Biochemist: The target is an SCP2 domain-containing protein from Vagococcus, possibly just one domain of it: MLEERRKAEMISHELLRYFFTQRTKGIQMSIVFEDNQFVVTVQGEMANSPQDLEDFTWLLSVERDPDLDEYAEGLVGTHHEAEDFALLGIMTDKAEVDFTEGKLTVKLYRAFLFQK

The starting binder is a nanobody: EVQLVESGGGLVQAGESLRLSCAASGSLDGFSLIGWYRQPPGKQREGVAAIIRQIVLLYAESVKGRFAISKANAKNTVYLQMNSLRPEDTAVYYCKVNLQGVSYWGQGTQVTVSS

Co-folded model of the target and the binder:
């Protein structure tokens, strides 16, 4: 569980970096630990949908690969190329991206592979 | 400073295969992204397949199981194998690489799939 809390922190930090590249009036974040997974949600208000949102969403769709968790952790926060958002995909099972009425919402889901 | 030249496009019938090539002017080793994008008629350009950080493979959902990206480092060349082609795959296909935060694009090759 301590390892999963560290994962949630790193995932949240990297997801926040995407929102900081946008002109947002404010950011709300939640991290919820459930019985079998955690969910990171970041929401931000902005006038227009980001121009790079389709590419961002595609990068998040990279299939999770637990064998690469340490590789992804080694790169998160050290290099900030746009394609590095794929590191979030490697570490998460599901991503939901929604832009509705000036609000961008991103949810990232990560299932625990072992019991708490 | 990076030049990319695509080839291998053409007209094919549905169900056939094509292999696209993208020759780079230098080594592939420095690219943080190597990818194929396509622009269907009247639509925005979309991602098809990519190699990220030399290890992570990414495919558009519509092409999974049918397309395969690969590279030959010795030839500085990237490939897209396209199997079981459909009319919906009709597009101009572009090669793209990212180097040190800068994207470089090829000029594109036309793929047309007839029913």
């Amino acid at each position: 569980m301590l390892e999963e809390r560290r994962k949630a922190e790193m995932i949240s930090h990297e997801l926040l970096r995407y929102f900081f590249t946008q002109r947002t009036k404010g950011i709300q974040m939640s991290i919820v630990f459930e019985d079998n997974q955690f969910v990171v949600t970041v929401q931000g208000e902005m006038a227009n949908s980001p121009q790079d949102l389709e590419d961002f969403t595609w990068l998040l769709s990279v299939e999770r690969d637990p064998d690469l968790d340490e590789y992804a952790e080694g790169l998160v926060g050290t290099h900030h190329e746009a394609e590095d958002f794929a590191l979030l995909g490697i570490m998460t099972d599901k991503a939901e991206v929604d832009f509705t009425e000036g609000k961008l919402t991103v949810k990232l889901y990560r299932a625990f592979l072992f019991q708490k | 400073e990076v030049q990319l030249v695509e080839s291998g496009g053409g007209l094919v019938q549905a169900g056939e295969s094509l292999r696209l090539s993208c020759a780079a002017s230098g080594s592939l080793d420095g690219f943080s992204l190597i990818g194929w994008y396509r622009q269907p008629p009247g639509k925005q350009r979309e991602g098809v397949a990519a190699i990220i950080r030399q290890i992570v493979l990414l495919y558009a959902e519509s092409v999974k199981g049918r397309f395969a990206i690969s590279k030959a480092n010795a030839k500085n060349t990237v490939y897209l194998q396209m199997n079981s082609l459909r009319p919906e795959d009709t597009a101009v296909y572009y090669c793209k690489v990212n180097l040190q935060g800068v994207s470089y694009w090829g000029q594109g090759t036309q793929v047309t799939v007839s029913s």

Where does it sit?

Structural biologist: On a mostly helical surface. Its CDR2 covers target Trp58, Val62, Tyr71 and Ile90, while all three CDRs meet target Glu83. Numbering is sequential along each chain, with no antibody scheme. Every structure and outcome here is computed rather than measured.

Biochemist: Call the best design so far the template. How does the variant with S32H, I55V and V56I fare against it?

Structural biologist: About equally, by prediction. Binder His32 loses serine's hydrogen bond to target Glu83 but rests against Glu81 and Glu83. The CDR2 changes keep their partners, and the template stays.

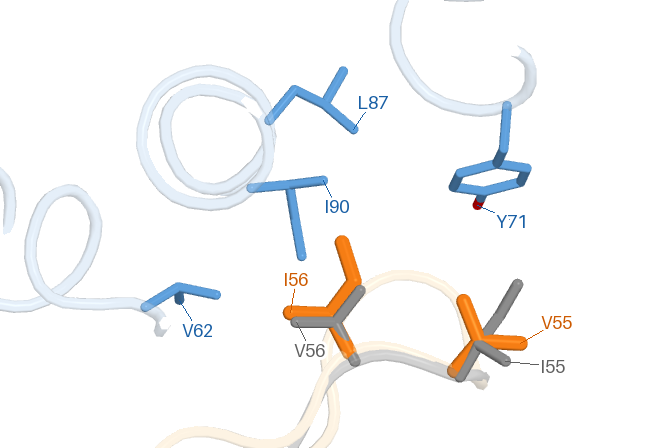
V56I and I55V near target Val62, Tyr71 and Ile90, with old side chains gray, new ones orange and target residues blue. Each close-up shows one of several predicted models, with close polar atoms joined by dashes; the description keeps to bonds found in a majority of the models.

Biochemist: Describe how the variant with A50Y, I52V and R53K binds.

Structural biologist: It is predicted to bind more weakly, with no reliable placement. The changes may disturb binder Ile52's packing against target Glu83 and Ala86, or binder Arg53's salt bridge to target Asp84.

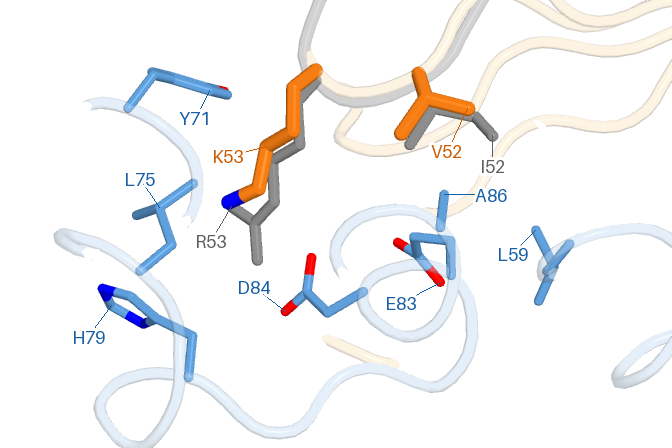
R53K and I52V, laid onto the template's pose, near target Glu83, Asp84 and Ala86.

Biochemist: Is L33W with N98T stronger, weaker or unchanged?

Structural biologist: A weaker predicted binder, of uncertain pose. Both original residues touch target Glu83, and the shorter threonine may miss asparagine's hydrogen bond.

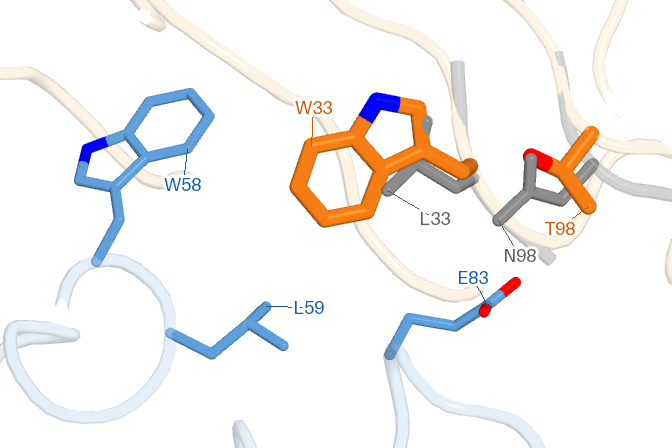
L33W and N98T with target Trp58, Leu59 and Glu83.

Biochemist: Assume L33P, A50P and R53V are introduced. Is binding predicted to drop?

Structural biologist: Yes, steeply, and no dependable pose emerges. Valine cannot keep the salt bridge to target Asp84, and prolines may distort the binder's backbone.

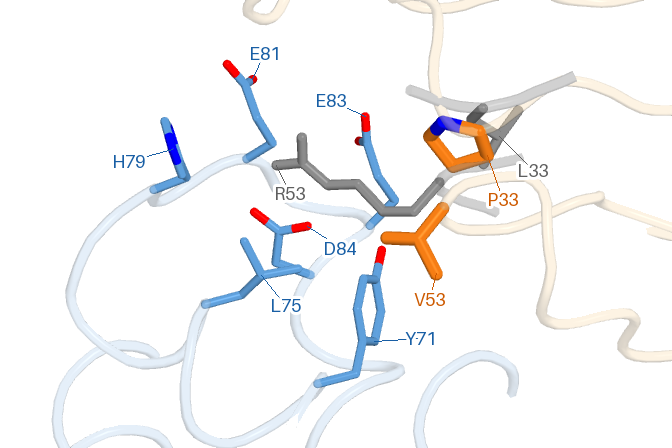
R53V and L33P, laid onto the template's pose, near target Glu83 and Asp84.

Biochemist: What do Q100K and G101Y do to binding?

Structural biologist: They weaken predicted binding and leave the pose unsettled. Binder Gly101 makes a backbone hydrogen bond to target Glu81, perhaps in a shape that tyrosine adopts less easily.

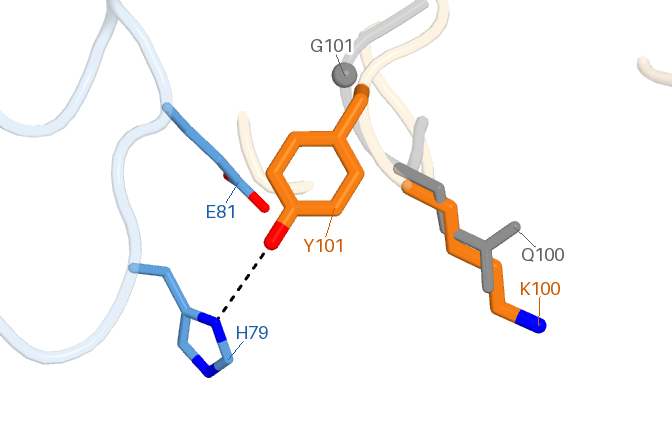
G101Y and Q100K beside target His79 and Glu81.

Biochemist: How does R53Y with L58P fare?

Structural biologist: Far worse in the prediction, without a trustworthy pose. Binder Leu58 lies against target Trp58, Leu59 and Val62. Proline probably disrupts that packing, while tyrosine removes the charge facing target Asp84.

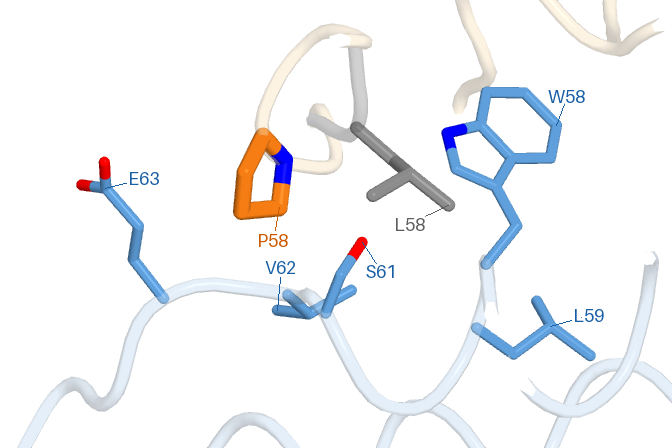
L58P, laid onto the template's pose, near target Trp58, Leu59 and Val62.

Biochemist: How does the variant with V56I alone bind?

Structural biologist: More tightly, as modelled, so it becomes the template. Binder Ile56 still meets target Val62 and Ile90, and its extra carbon plausibly fills that hydrophobic patch better. The gain comes despite binder Gly101 losing its bond to target Glu81.

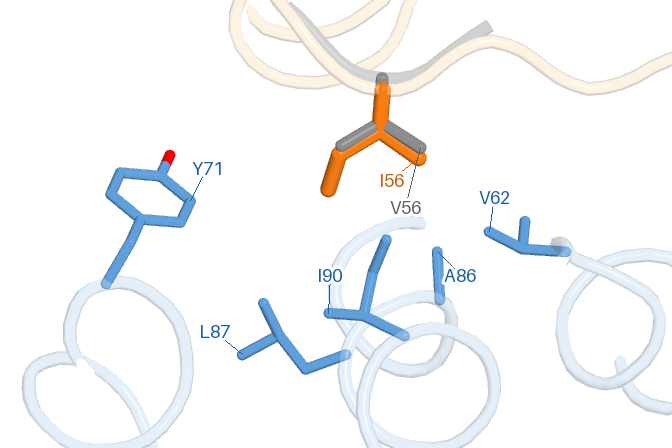
V56I beside target Val62 and Ile90.

Biochemist: Where does L58H belong: stronger, weaker or unchanged?

Structural biologist: Weaker, by prediction. Binder His58 gains hydrogen bonds to target Trp58 and Ser61 but gives up leucine's contact with target Leu59. In this template, the bonds may not repay the cost of burying a polar ring.

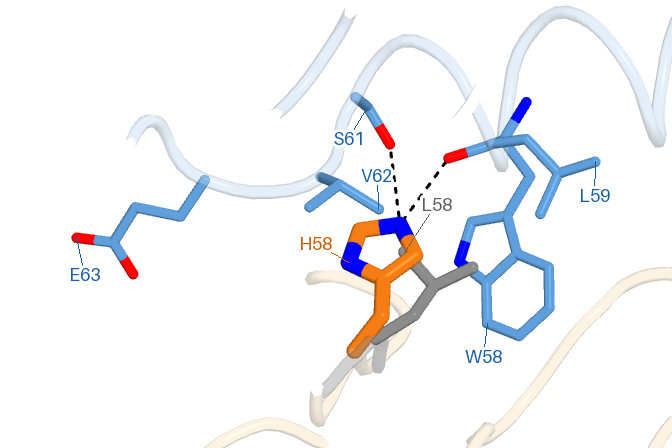
L58H among target Trp58, Leu59, Ser61 and Val62.

Biochemist: Suppose L33F and R53L go in. Does predicted binding drop?

Structural biologist: No, it rises, and both join the template. Binder Leu53 trades the salt bridge for packing against target His79, Glu83 and Leu87. Binder position 33 shifts from target Glu83 to Ala82, and framework Tyr37 gains a hydrogen bond to target Asp55. Added nonpolar burial may explain the rise, but neither change can be credited alone.

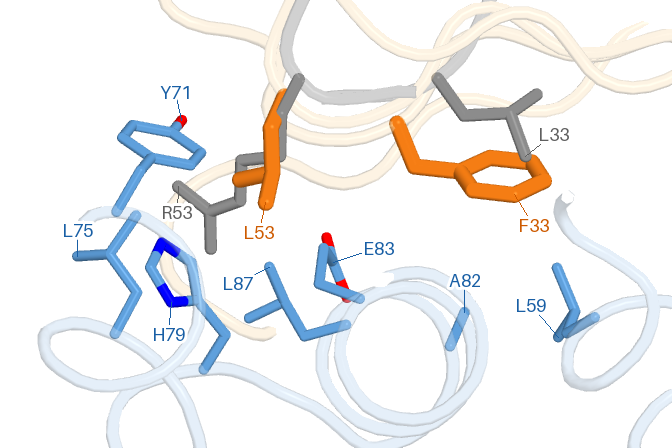
R53L and L33F with target His79, Ala82, Glu83 and Leu87.

Biochemist: What do F33V, I52A and N98K do?

Structural biologist: They greatly weaken predicted binding, leaving the placement uncertain. The smaller side chains probably lose packing around target Ala82 and Ala86, and lysine may not reproduce asparagine's bond to target Glu83.

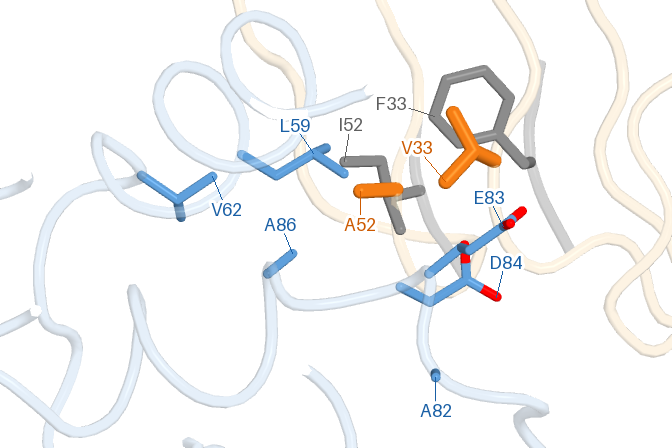
I52A and F33V near target Ala82, Glu83 and Ala86.

Biochemist: How does S32N with L53W fare?

Structural biologist: Worse, as computed. Binder Trp53 keeps leucine's partners and also reaches target Tyr71 and Leu75, but binder Asn32 loses the hydrogen bond to target Glu83. That loss, or tryptophan's bulk, may outweigh the additions.

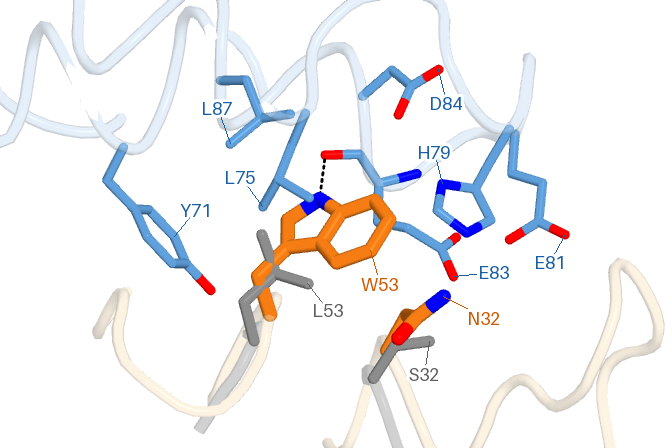
L53W and S32N with target Tyr71, Leu75 and Glu83.

Biochemist: Describe how the A50D variant binds.

Structural biologist: It is expected to bind far more weakly, with no reliable pose. Binder Ala50 only grazes target Trp58, so aspartate probably forces a charge into a tight, nonpolar space.

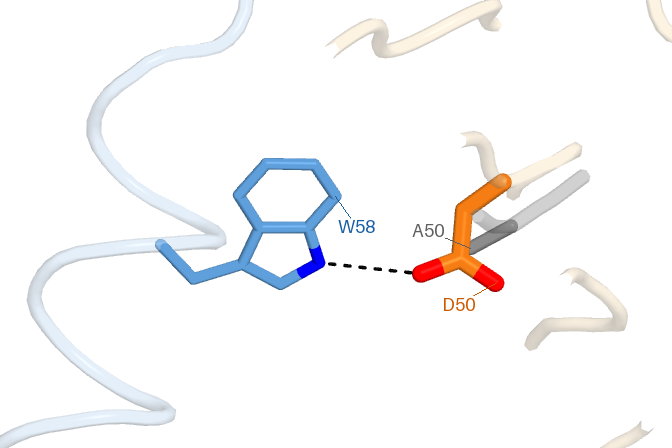
A50D beside target Trp58.

Biochemist: Is Y59K stronger, weaker or unchanged?

Structural biologist: Essentially unchanged in the prediction, so the template stays. Binder Tyr59 makes a backbone hydrogen bond to target Trp58, which lysine merely brushes. That bond seems dispensable here.

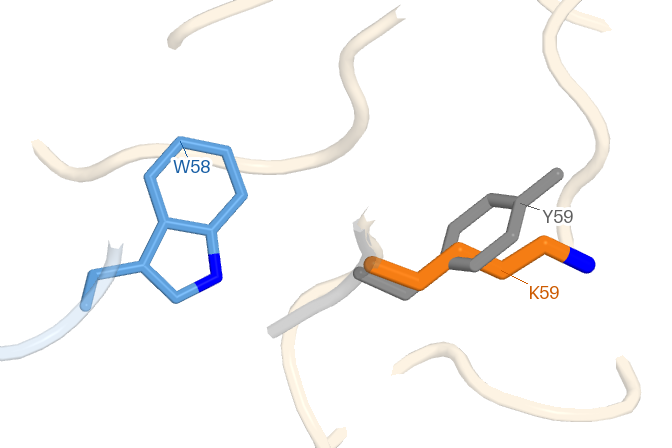
Y59K beside target Trp58.

Biochemist: With L53R, I55V and L58T, is binding predicted to drop?

Structural biologist: Yes, sharply. Binder Arg53 forms salt bridges to target Glu81 and Asp84 but surrenders leucine's packing. Binder Val55 loses target Leu68, and binder Thr58 loses target Leu59. The charge pairs apparently cannot replace so much hydrophobic contact.

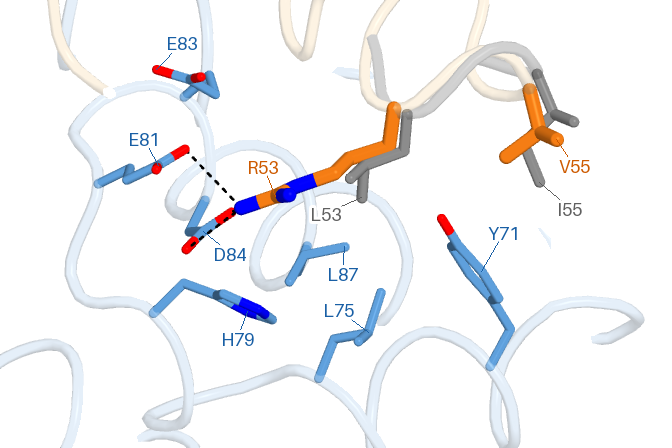
L53R and I55V near target Tyr71, Glu81 and Asp84.

Biochemist: What do S32P, F33H and I56V do?

Structural biologist: They weaken modelled binding severely, and the pose is unresolved. Proline removes the hydroxyl facing target Glu83, histidine brings polarity toward target Ala82, and valine undoes an earlier gain. Any of these could contribute.

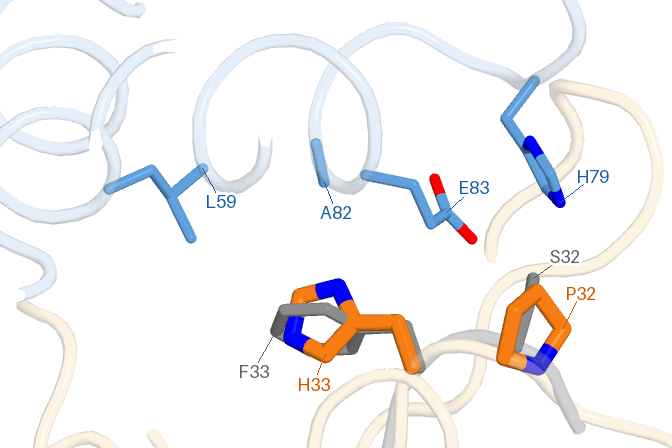
S32P and F33H, laid onto the template's pose, near target Ala82 and Glu83.

Biochemist: How does L58H with S103A fare?

Structural biologist: About equally, by prediction, and neither is kept. Binder His58 again exchanges contact with target Leu59 for bonds to Trp58 and Ser61. Binder position 103 has no consistent target contact before or after.

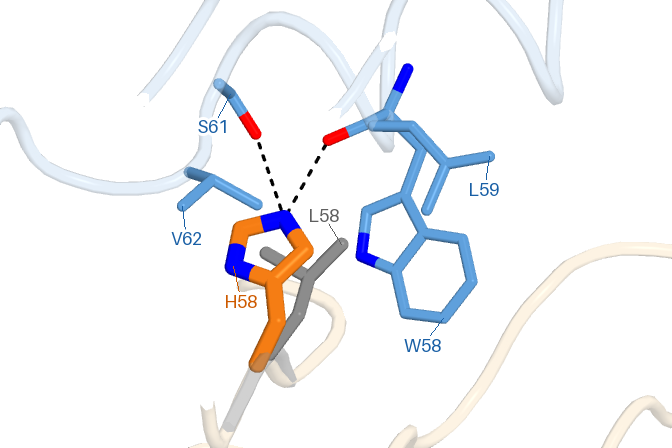
L58H with target Trp58, Leu59 and Ser61.

Biochemist: How does the variant with L53N and Y59V bind?

Structural biologist: Much more weakly, as modelled. Binder Asn53 bonds to target Tyr71 but abandons His79, Glu83 and Leu87. Binder Val59 loses the backbone bond to target Trp58. Since Y59K tolerates that loss, position 53 is the likelier cause.

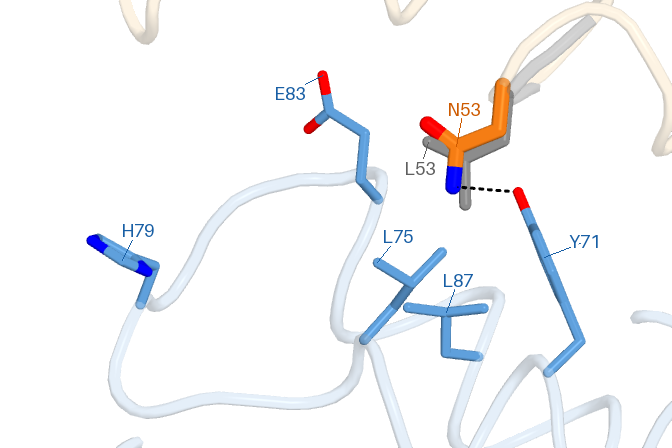
L53N near target Tyr71, His79, Glu83 and Leu87.

Biochemist: Sort G30E, Q54D and L58H together: stronger, weaker or unchanged?

Structural biologist: A stronger predicted binder, and all three enter the template. Binder His58 again bonds to target Trp58 and Ser61, keeping Val62 and losing Leu59. Binder positions 30 and 54 make no lasting target contact before or after, so the contacts do not explain the gain.

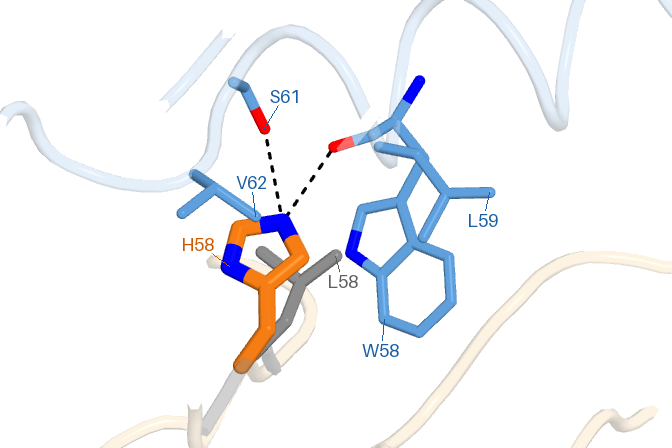
L58H beside target Trp58, Ser61 and Val62.

Biochemist: Which design is best overall?

Structural biologist: That one, carrying G30E, L33F, R53L, Q54D, V56I and L58H. It is predicted to bind far better than the start, with a confidently modelled interface. Its sequence is: EVQLVESGGGLVQAGESLRLSCAASGSLDEFSFIGWYRQPPGKQREGVAAIILDIILHYAESVKGRFAISKANAKNTVYLQMNSLRPEDTAVYYCKVNLQGVSYWGQGTQVTVSS

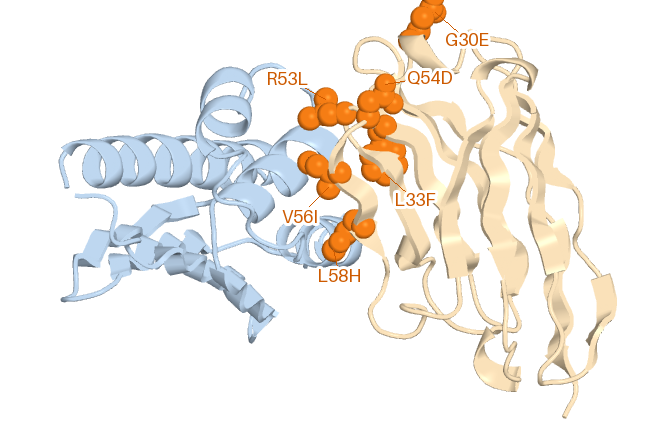
The final complex, with the target pale blue, the binder pale orange and side chains that differ from the start as orange spheres.

Biochemist: What does this target want from a binder?

Structural biologist: The predictions favor a largely hydrophobic CDR2. The clearest case is binder Ile56 against target Val62 and Ile90. Binder Ile52, Leu53 and Ile55 extend the packing to target Ala86, Leu87 and Tyr71, and binder Phe33 covers target Ala82, though their support comes from combined changes.

Around that core, the favored design keeps hydrogen bonds from binder Ser32 and Asn98 to target Glu83, and from binder Tyr37 to target Asp55. Binder position 58 takes leucine or histidine against target Trp58, with histidine's showing dependent on the accompanying changes.

The predictions argue against aspartate at binder position 50 and against combinations that introduce prolines, shrink several packing side chains or replace Leu53 with a polar or very bulky residue. Extra salt bridges and hydrogen bonds alone do not ensure better predicted binding on this surface.